# Interface mutations in a nanobody directed against a bacterial toxin

The target was a bacterial toxin, possibly a single domain of it, with the sequence: MGSYRLTQAADEDFENIFDYGIDTFGLAQALKYQNNLKQKFADIATNPLLYPAVEHIRPGYRRCVYESHAIYYVFDDLGVLIVRILGQQDPGTAF

The starting nanobody, numbered sequentially and not by an antibody scheme, was: QVQLQESGGGLVQAGGSLRLSCTTSGRTSNIITVSWFRQAPGEEREFVGAIQASNGATDYADSVKGRFTISRDNAKNTFYLQMNSLKTEDTAVYYCAALARDGDDRAGPPTYWGQGTQVTVSS

The predicted pose of the binder on its target:
């Protein structure tokens, strides 16, 4: 099984998504969404080539979309690195 | 830090072949992906293809599939772009780029660029 980790920026994205979810939809829905995102991270770590490369956004990056967010990641011999978790914004300004 | 230097560009007739080299130096074990891009005058830079350093998986732009092949020689720290069946529209400056870890966990790994090499395809 592969492993994953988050950059500091991705960790902040993840926290902000949770906080927004609590404020907007309530704790139960925010927890469900958070757990589903964690499952997506695990899925990526298991099969990192499954989701499309997005070389036109940034060389070497791949993107997994879950609901209203895009999970941007890279991987190598050390495992998967979740770089950002972005909503509908232009990814060119996020890196 | 990773440094990249392209070589092997030049003038070639349409239908011909050319092999570009991207020689890498520095912390080359930190390279995640090597990508090739090209840019013709007045055009945006265009993705050509990429190779994953850990497992050799490749991907190519539709415009070059079946004609271009990316490979590597670990002993020489060099990545190659083999270009076959060249067309005049392949004329461009070709760049290699490496995504490589730099030890900074705040954001994603940076991209390092070579200086470019000119490929000119004459009819």
């Amino acid at each position: 099984m592969g492993s994953y980790r988050l950059t500091q920026a991705a960790d902040e994205d993840f926290e902000n998504i949770f906080d927004y979810g609590i404020d907007t939809f309530g704790l139960a829905q925010a927890l469900k969404y958070q757990n589903n995102l964690k499952q997506k991270f695990a899925d990526i770590a298991t099969n990192p080539l499954l989701y499309p490369a997005v070389e036109h956004i940034r060389p070497g990056y791949r993107r997994c979309v879950y609901e209203s967010h895009a999970i941007y990641y890279v991987f190598d011999d050390l495992g998967v690195l979740i770089v950002r978790i972005l909503g509908q914004q232009d990814p060119g300004t996020a890196f | 830090q990773v440094q990249l230097q392209e070589s092997g560009g030049g003038l070639v007739q349409a239908g011909g072949s050319l092999r570009l080299s991207c020689t890498t130096s520095g912390r080359t074990s930190n390279i995640i992906t090597v990508s090739w891009f090209r840019q013709a005058p007045g055009e945006e830079r265009e993705f050509v293809g990429a190779i994953q350093a850990s497992n050799g998986a490749t991907d190519y732009a539709d415009s070059v599939k079946g004609r271009f092949t990316i490979s590597r020689d670990n002993a020489k720290n060099t990545f190659y772009l083999q270009m076959n069946s060249l067309k005049t529209e392949d004329t461009a400056v070709y760049y290699c780029a490496a995504l490589a870890r730099d030890g900074d966990d705040r954001a994603g790994p940076p991209t390092y660029w070579g200086q470019g090499t000119q490929v000119t395809v004459s009819s």

All structures and effects were computed rather than measured, by comparing how a structure prediction model rated each interface.

(1) The first trial, R101F+P109V, was strongly disfavored by the calculation relative to the starting design, which served as the reference. In the binder's CDR3, Arg101 had touched target Leu78 and lain near the like-charged Arg5. Binder Pro109 had rested against target Val74 and Leu81, with its backbone hydrogen-bonded to Arg58. The variant could not be placed reliably, and the effects of the two mutations could not be separated.

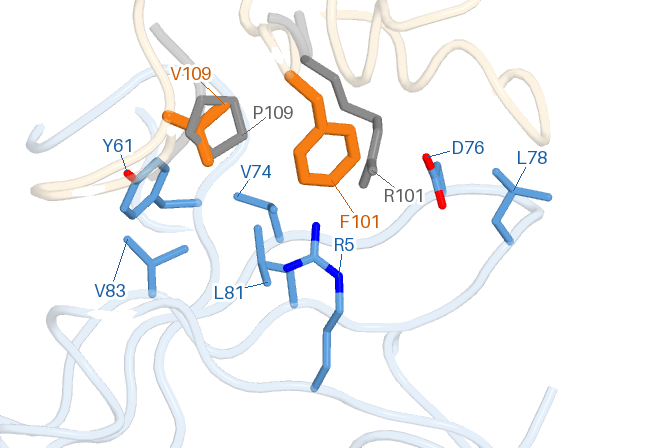
R101F+P109V, with old side chains in gray, new ones in orange and target residues, including Arg5, Val74 and Leu81, in blue. Each close-up shows one of several predicted models, with close polar atoms joined by dashes; the text counts only contacts that most of the models share.

(2) R101F+G108E gave higher predicted affinity and became the reference. In CDR3, Gly108 had only grazed the target, whereas Glu108 formed a salt bridge with target Arg58, hydrogen-bonded to Tyr61 and lay against Tyr61 and Val83. Binder Phe101 contacted target Asp76 and removed a positive charge from beside Arg5. Better charge complementarity probably contributed, although several other contacts shifted and neither mutation was tested alone.

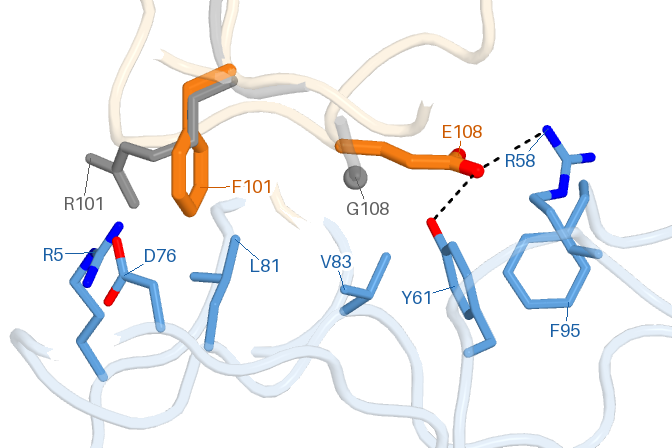
R101F+G108E near target Arg5, Arg58, Tyr61, Asp76 and Val83.

(3) A97S left predicted affinity essentially unchanged and was not retained. Neither side chain, at the base of CDR3, contacted the target consistently. Binder Ser35 lost its hydrogen bond to target Glu55, and binder Thr111 and Trp113 lost contact with target Pro59, without evident cost.

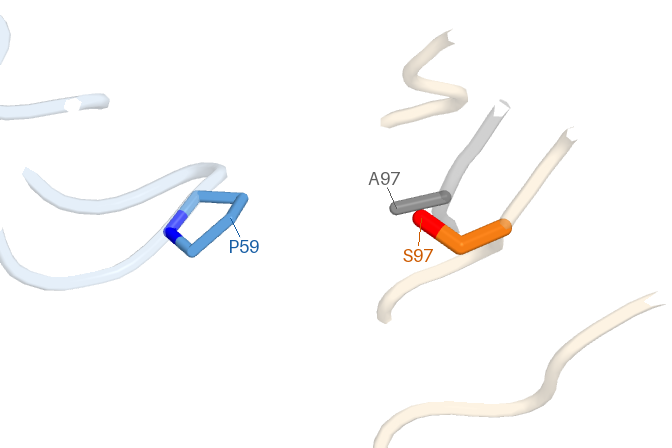
A97S with target Pro59.

(4) P109M was predicted to diminish binding greatly. The binder's proline had lain against target Leu81, and no dependable complex was obtained with methionine. Since methionine is also nonpolar, the compact shape of proline or its restraint of the CDR3 backbone may have mattered more than hydrophobicity.

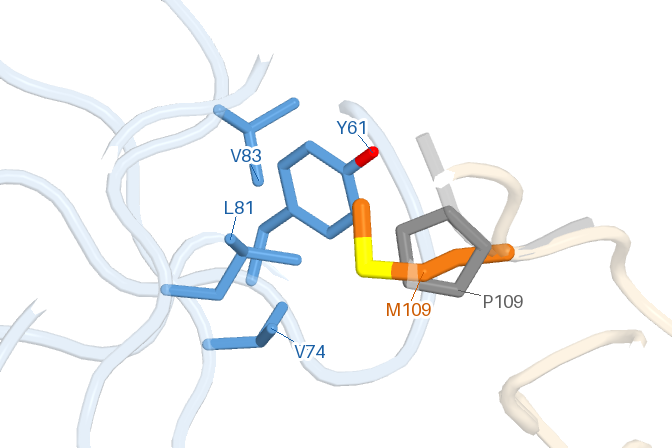
P109M among target Tyr61, Val74, Leu81 and Val83.

(5) The predicted effect of R106N was neutral, and the reference was kept. Arg106 in CDR3 had formed a salt bridge with target Asp11, hydrogen-bonded to the Leu6 backbone and leaned on Gln8. Asparagine preserved only a backbone-to-backbone hydrogen bond with target Gln8, which suggested that the arginine's side-chain contacts were dispensable.

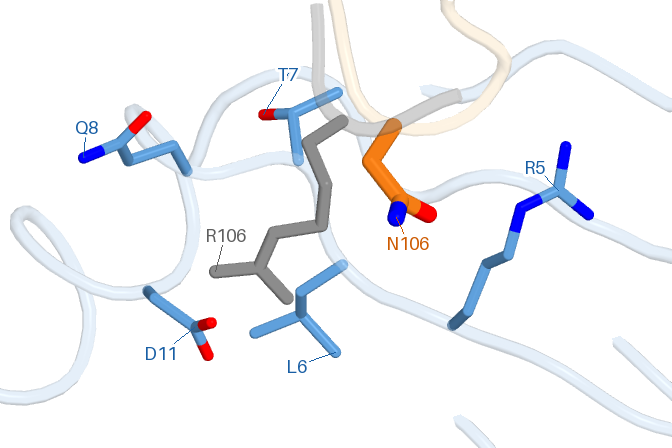
R106N beside target Leu6, Gln8 and Asp11.

(6) R106N+E108W had a large negative predicted effect. No reliable binding mode emerged. Because R106N alone had been neutral, the likely cause was E108W, which replaced the carboxylate that engaged target Arg58 and Tyr61 with a bulky, uncharged ring system.

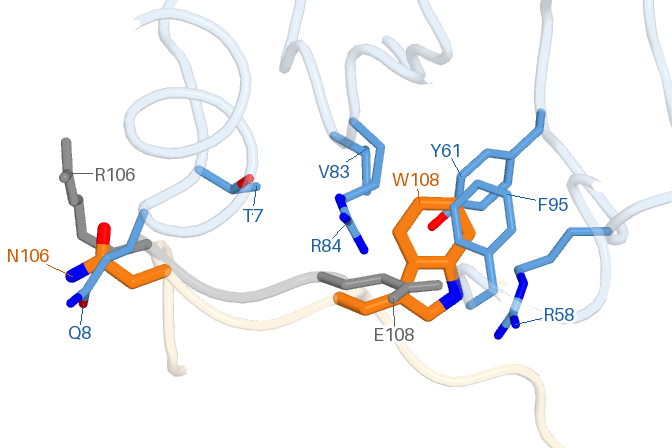
R106N+E108W laid onto the reference pose, with target Gln8, Arg58, Tyr61 and Val83.

(7) With P109G, predicted affinity was far lower. Glycine removed the ring that had touched target Leu81, and the binder's position became uncertain. The smallest residue was unlikely to cause crowding, so lost packing or a more flexible CDR3 was the more plausible explanation.

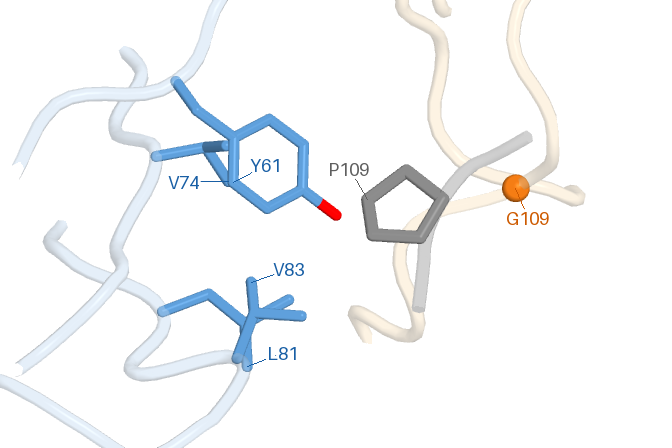
P109G superimposed on the reference pose, with target Tyr61, Val74, Leu81 and Val83.

(8) The calculation strongly disfavored S35Y+T111I. In the reference, Ser35 of CDR1 hydrogen-bonded to target Glu55, and Thr111 of CDR3 contacted target Pro59. Both replacements were larger and might have crowded this patch, but the variant had no trustworthy pose and neither mutation could be singled out.

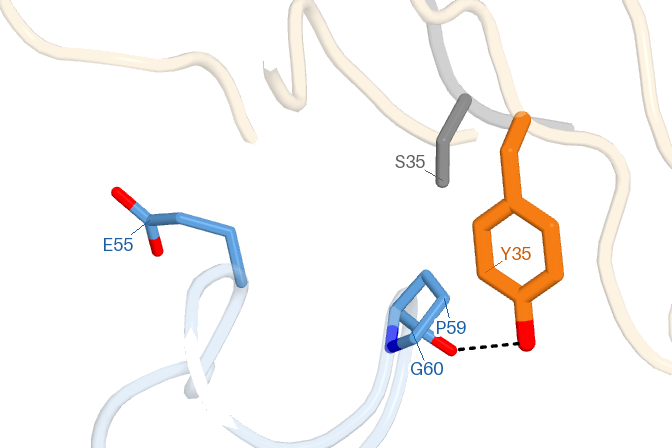
S35Y with target Glu55, Pro59 and Gly60.

(9) A57S+P109V was predicted to diminish binding sharply. Ala57 of CDR2 had touched target Leu49, and binder Pro109 had touched target Leu81; the new contacts could not be determined. The earlier substitutions of Pro109 made its loss the probable cause, although a cost from the more polar serine was not excluded.

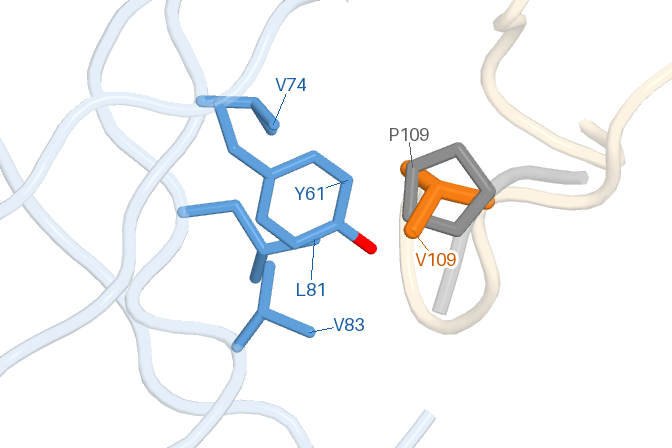
P109V with target Tyr61, Val74, Leu81 and Val83.

(10) F101Y was neither favored nor disfavored by the calculation, so binder Phe101 stayed. Tyrosine kept the contact with target Asp76 and added a hydrogen bond to it. Such a bond may gain little when it merely replaces bonds that both groups would make with water.

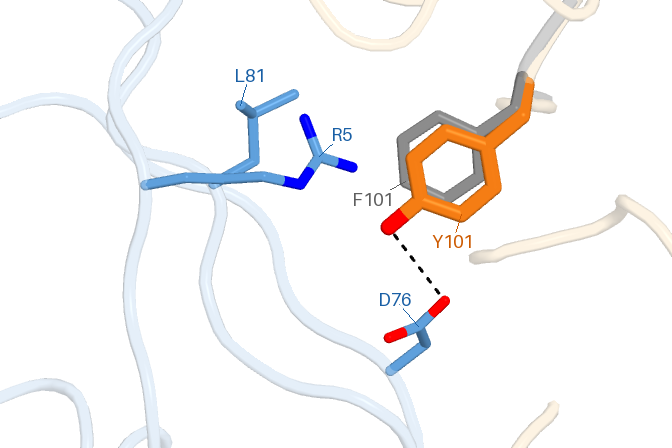
F101Y near target Arg5, Asp76 and Leu81.

(11) S54V made no appreciable difference to predicted binding and was set aside. Ser54 of CDR2 had contacted target Asp76 and Asp77, and valine also reached Phe75. However, binder Gln52 lost its hydrogen bond to the backbone of target Phe75, which may have offset the added packing.

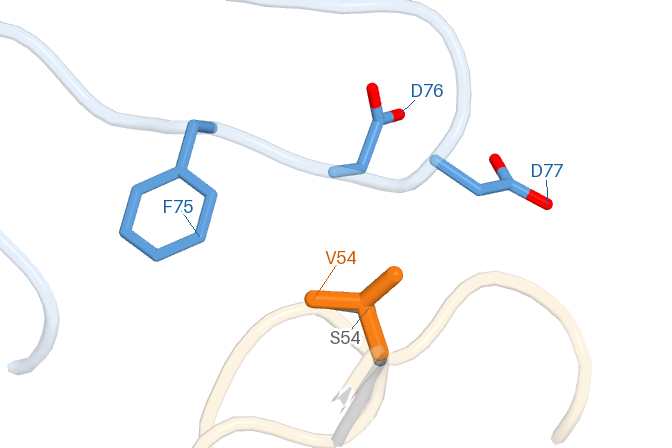
S54V beside target Phe75, Asp76 and Asp77.

(12) Predicted affinity was lower for A107V. Both residues at this CDR3 position made only marginal contact with target Thr7 and Leu81. Binder Phe101 gained contact with target Leu81, and binder Asp105 gained a salt bridge with target Arg5, so the contacts did not explain the decline.

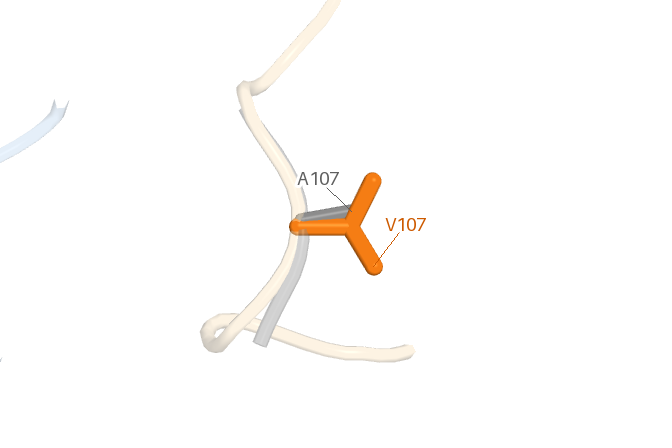
A107V, with no target residue close enough to be drawn.

(13) N55V was predicted to boost binding and was carried into the reference. Asn55 of CDR2 had only brushed target Leu49 and Phe75, whereas valine settled against Phe75. No other contacts changed, which suggested that a nonpolar side chain suited this hydrophobic patch better than an amide.

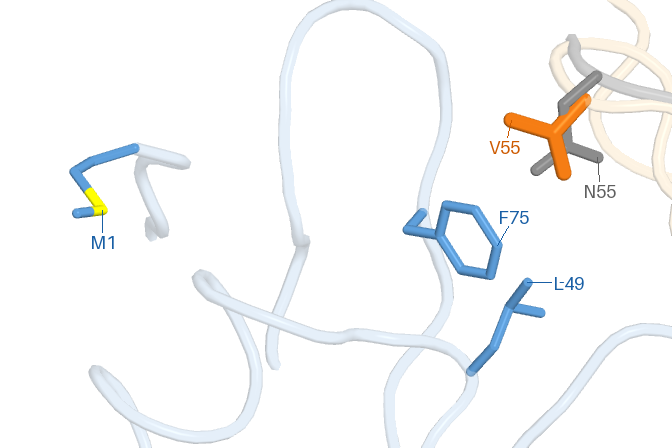
N55V with target Met1, Leu49 and Phe75.

(14) R106L+E108L was heavily disfavored by the calculation. Binder Leu106 kept the backbone hydrogen bond with target Gln8 but lost the links to Leu6 and Asp11, much as the tolerated asparagine had. Binder Leu108 contacted target Val83 and Phe95 but gave up the salt bridge to Arg58 and the hydrogen bond to Tyr61. The penalty therefore probably arose mainly at position 108, where nonpolar contact seemed a poor substitute for the carboxylate.

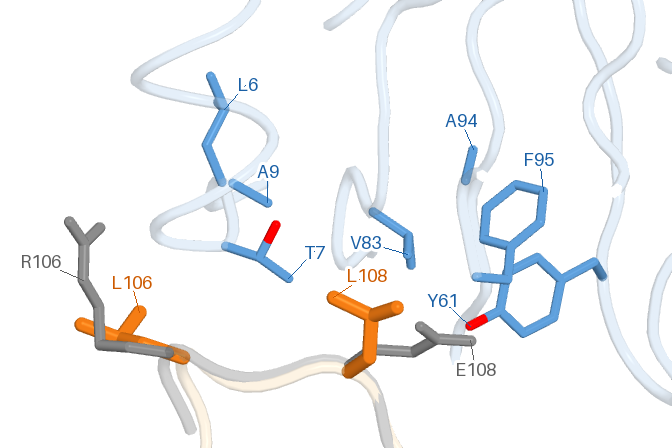
R106L+E108L near target Leu6, Tyr61, Val83 and Phe95.

(15) For P109W, the predicted effect was strongly negative. Proline had again been in contact with target Leu81, and the tryptophan variant found no well-defined position. With small, flexible and aromatic replacements all disfavored, the simplest inference was that the loop depended on the geometry of proline.

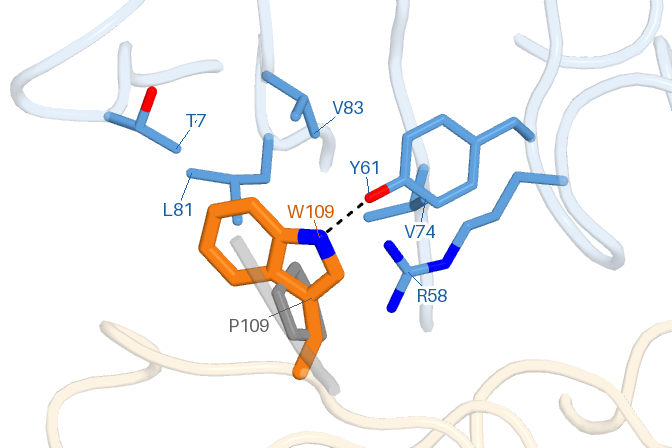
P109W among target Arg58, Tyr61, Val74 and Leu81.

(16) T111V was favored by the calculation, and the variant became the reference. Thr111 of CDR3 had contacted target Pro59, while valine reached both Arg58 and Pro59. The backbone of binder Pro109 also regained its hydrogen bond to target Arg58. Exchanging a hydroxyl for a methyl group preserves the branched shape and may have let the loop sit more snugly against nonpolar atoms.

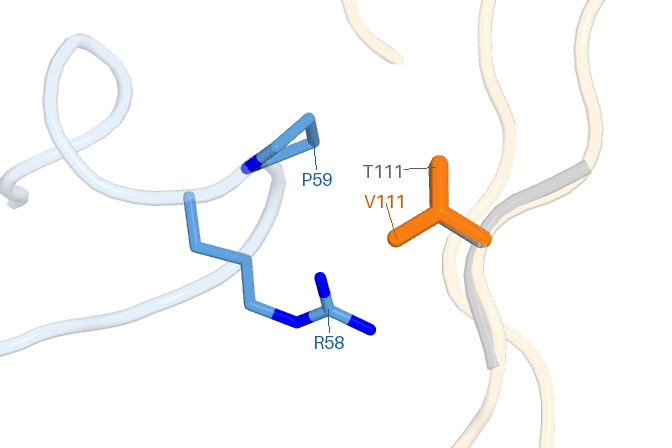
T111V beside target Arg58 and Pro59.

(17) S35G lowered predicted affinity. Glycine removed the CDR1 hydrogen bond to target Glu55 and made no steady contact itself. Other contacts were rearranged: binder Thr33 gained contact with target Pro59, for example, while binder Trp113 lost it. Since the same hydrogen bond had disappeared without penalty in trial 3, a cavity or a looser backbone may also have contributed.

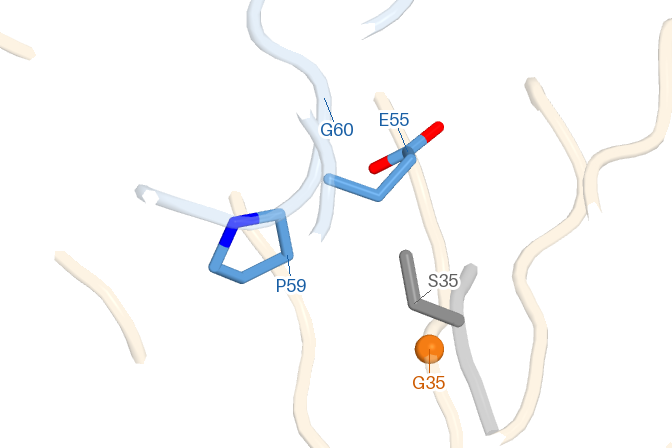
S35G with target Glu55, Pro59 and Gly60.

(18) E108D+P109Q gave much lower predicted affinity. In the reference, binder Glu108 engaged target Arg58, Tyr61 and Val83, and binder Pro109 engaged target Arg58 and Leu81; the variant could not be modelled with confidence. Aspartate keeps the charge with a shorter reach, but its effect remained unknown because losing the proline could alone have explained the result.

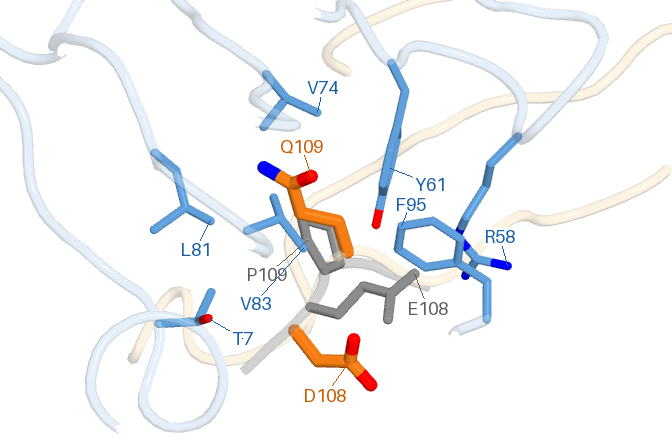
E108D+P109Q laid onto the reference pose, with target Arg58, Tyr61, Leu81 and Val83.

The best design overall was that of trial 16, which carried N55V+R101F+G108E+T111V. It had a confidently modelled interface and far higher predicted affinity than the starting nanobody.

Its sequence was: QVQLQESGGGLVQAGGSLRLSCTTSGRTSNIITVSWFRQAPGEEREFVGAIQASVGATDYADSVKGRFTISRDNAKNTFYLQMNSLKTEDTAVYYCAALAFDGDDRAEPPVYWGQGTQVTVSS

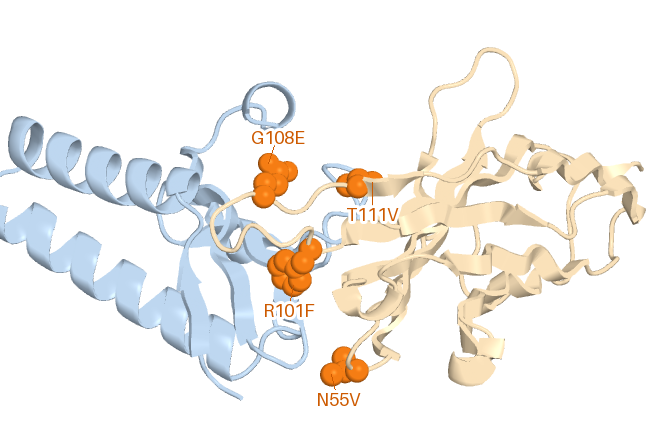
The whole final complex, with the target in pale blue, the binder in pale orange and side chains that differ from the start as orange spheres.

Taken together, the predictions favored an interface centered on CDR3, with a glutamate at binder position 108 to engage target Arg58 and Tyr61, and a proline at 109 against target Leu81. They preferred valine to the original polar residues at binder position 111, against target Arg58 and Pro59, and at position 55 of CDR2, against target Phe75. Serine was preferred at binder position 35, facing target Glu55, and phenylalanine or tyrosine served about equally at 101, beside target Asp76. Untested contacts completed the site, including binder Leu99 against target Gly60, Tyr61 and Val74, and framework Phe37, Phe47 and Trp113 around target Glu55 and Pro59.

The predictions argued against replacing binder Pro109, enlarging Ala107 to valine or reducing Ser35 to glycine. Paired mutations also warned against hydrophobic residues at 108 and against added bulk at 35 and 111 together. Binder positions 54, 97 and 106 tolerated valine, serine and asparagine, respectively, but with no predicted gain.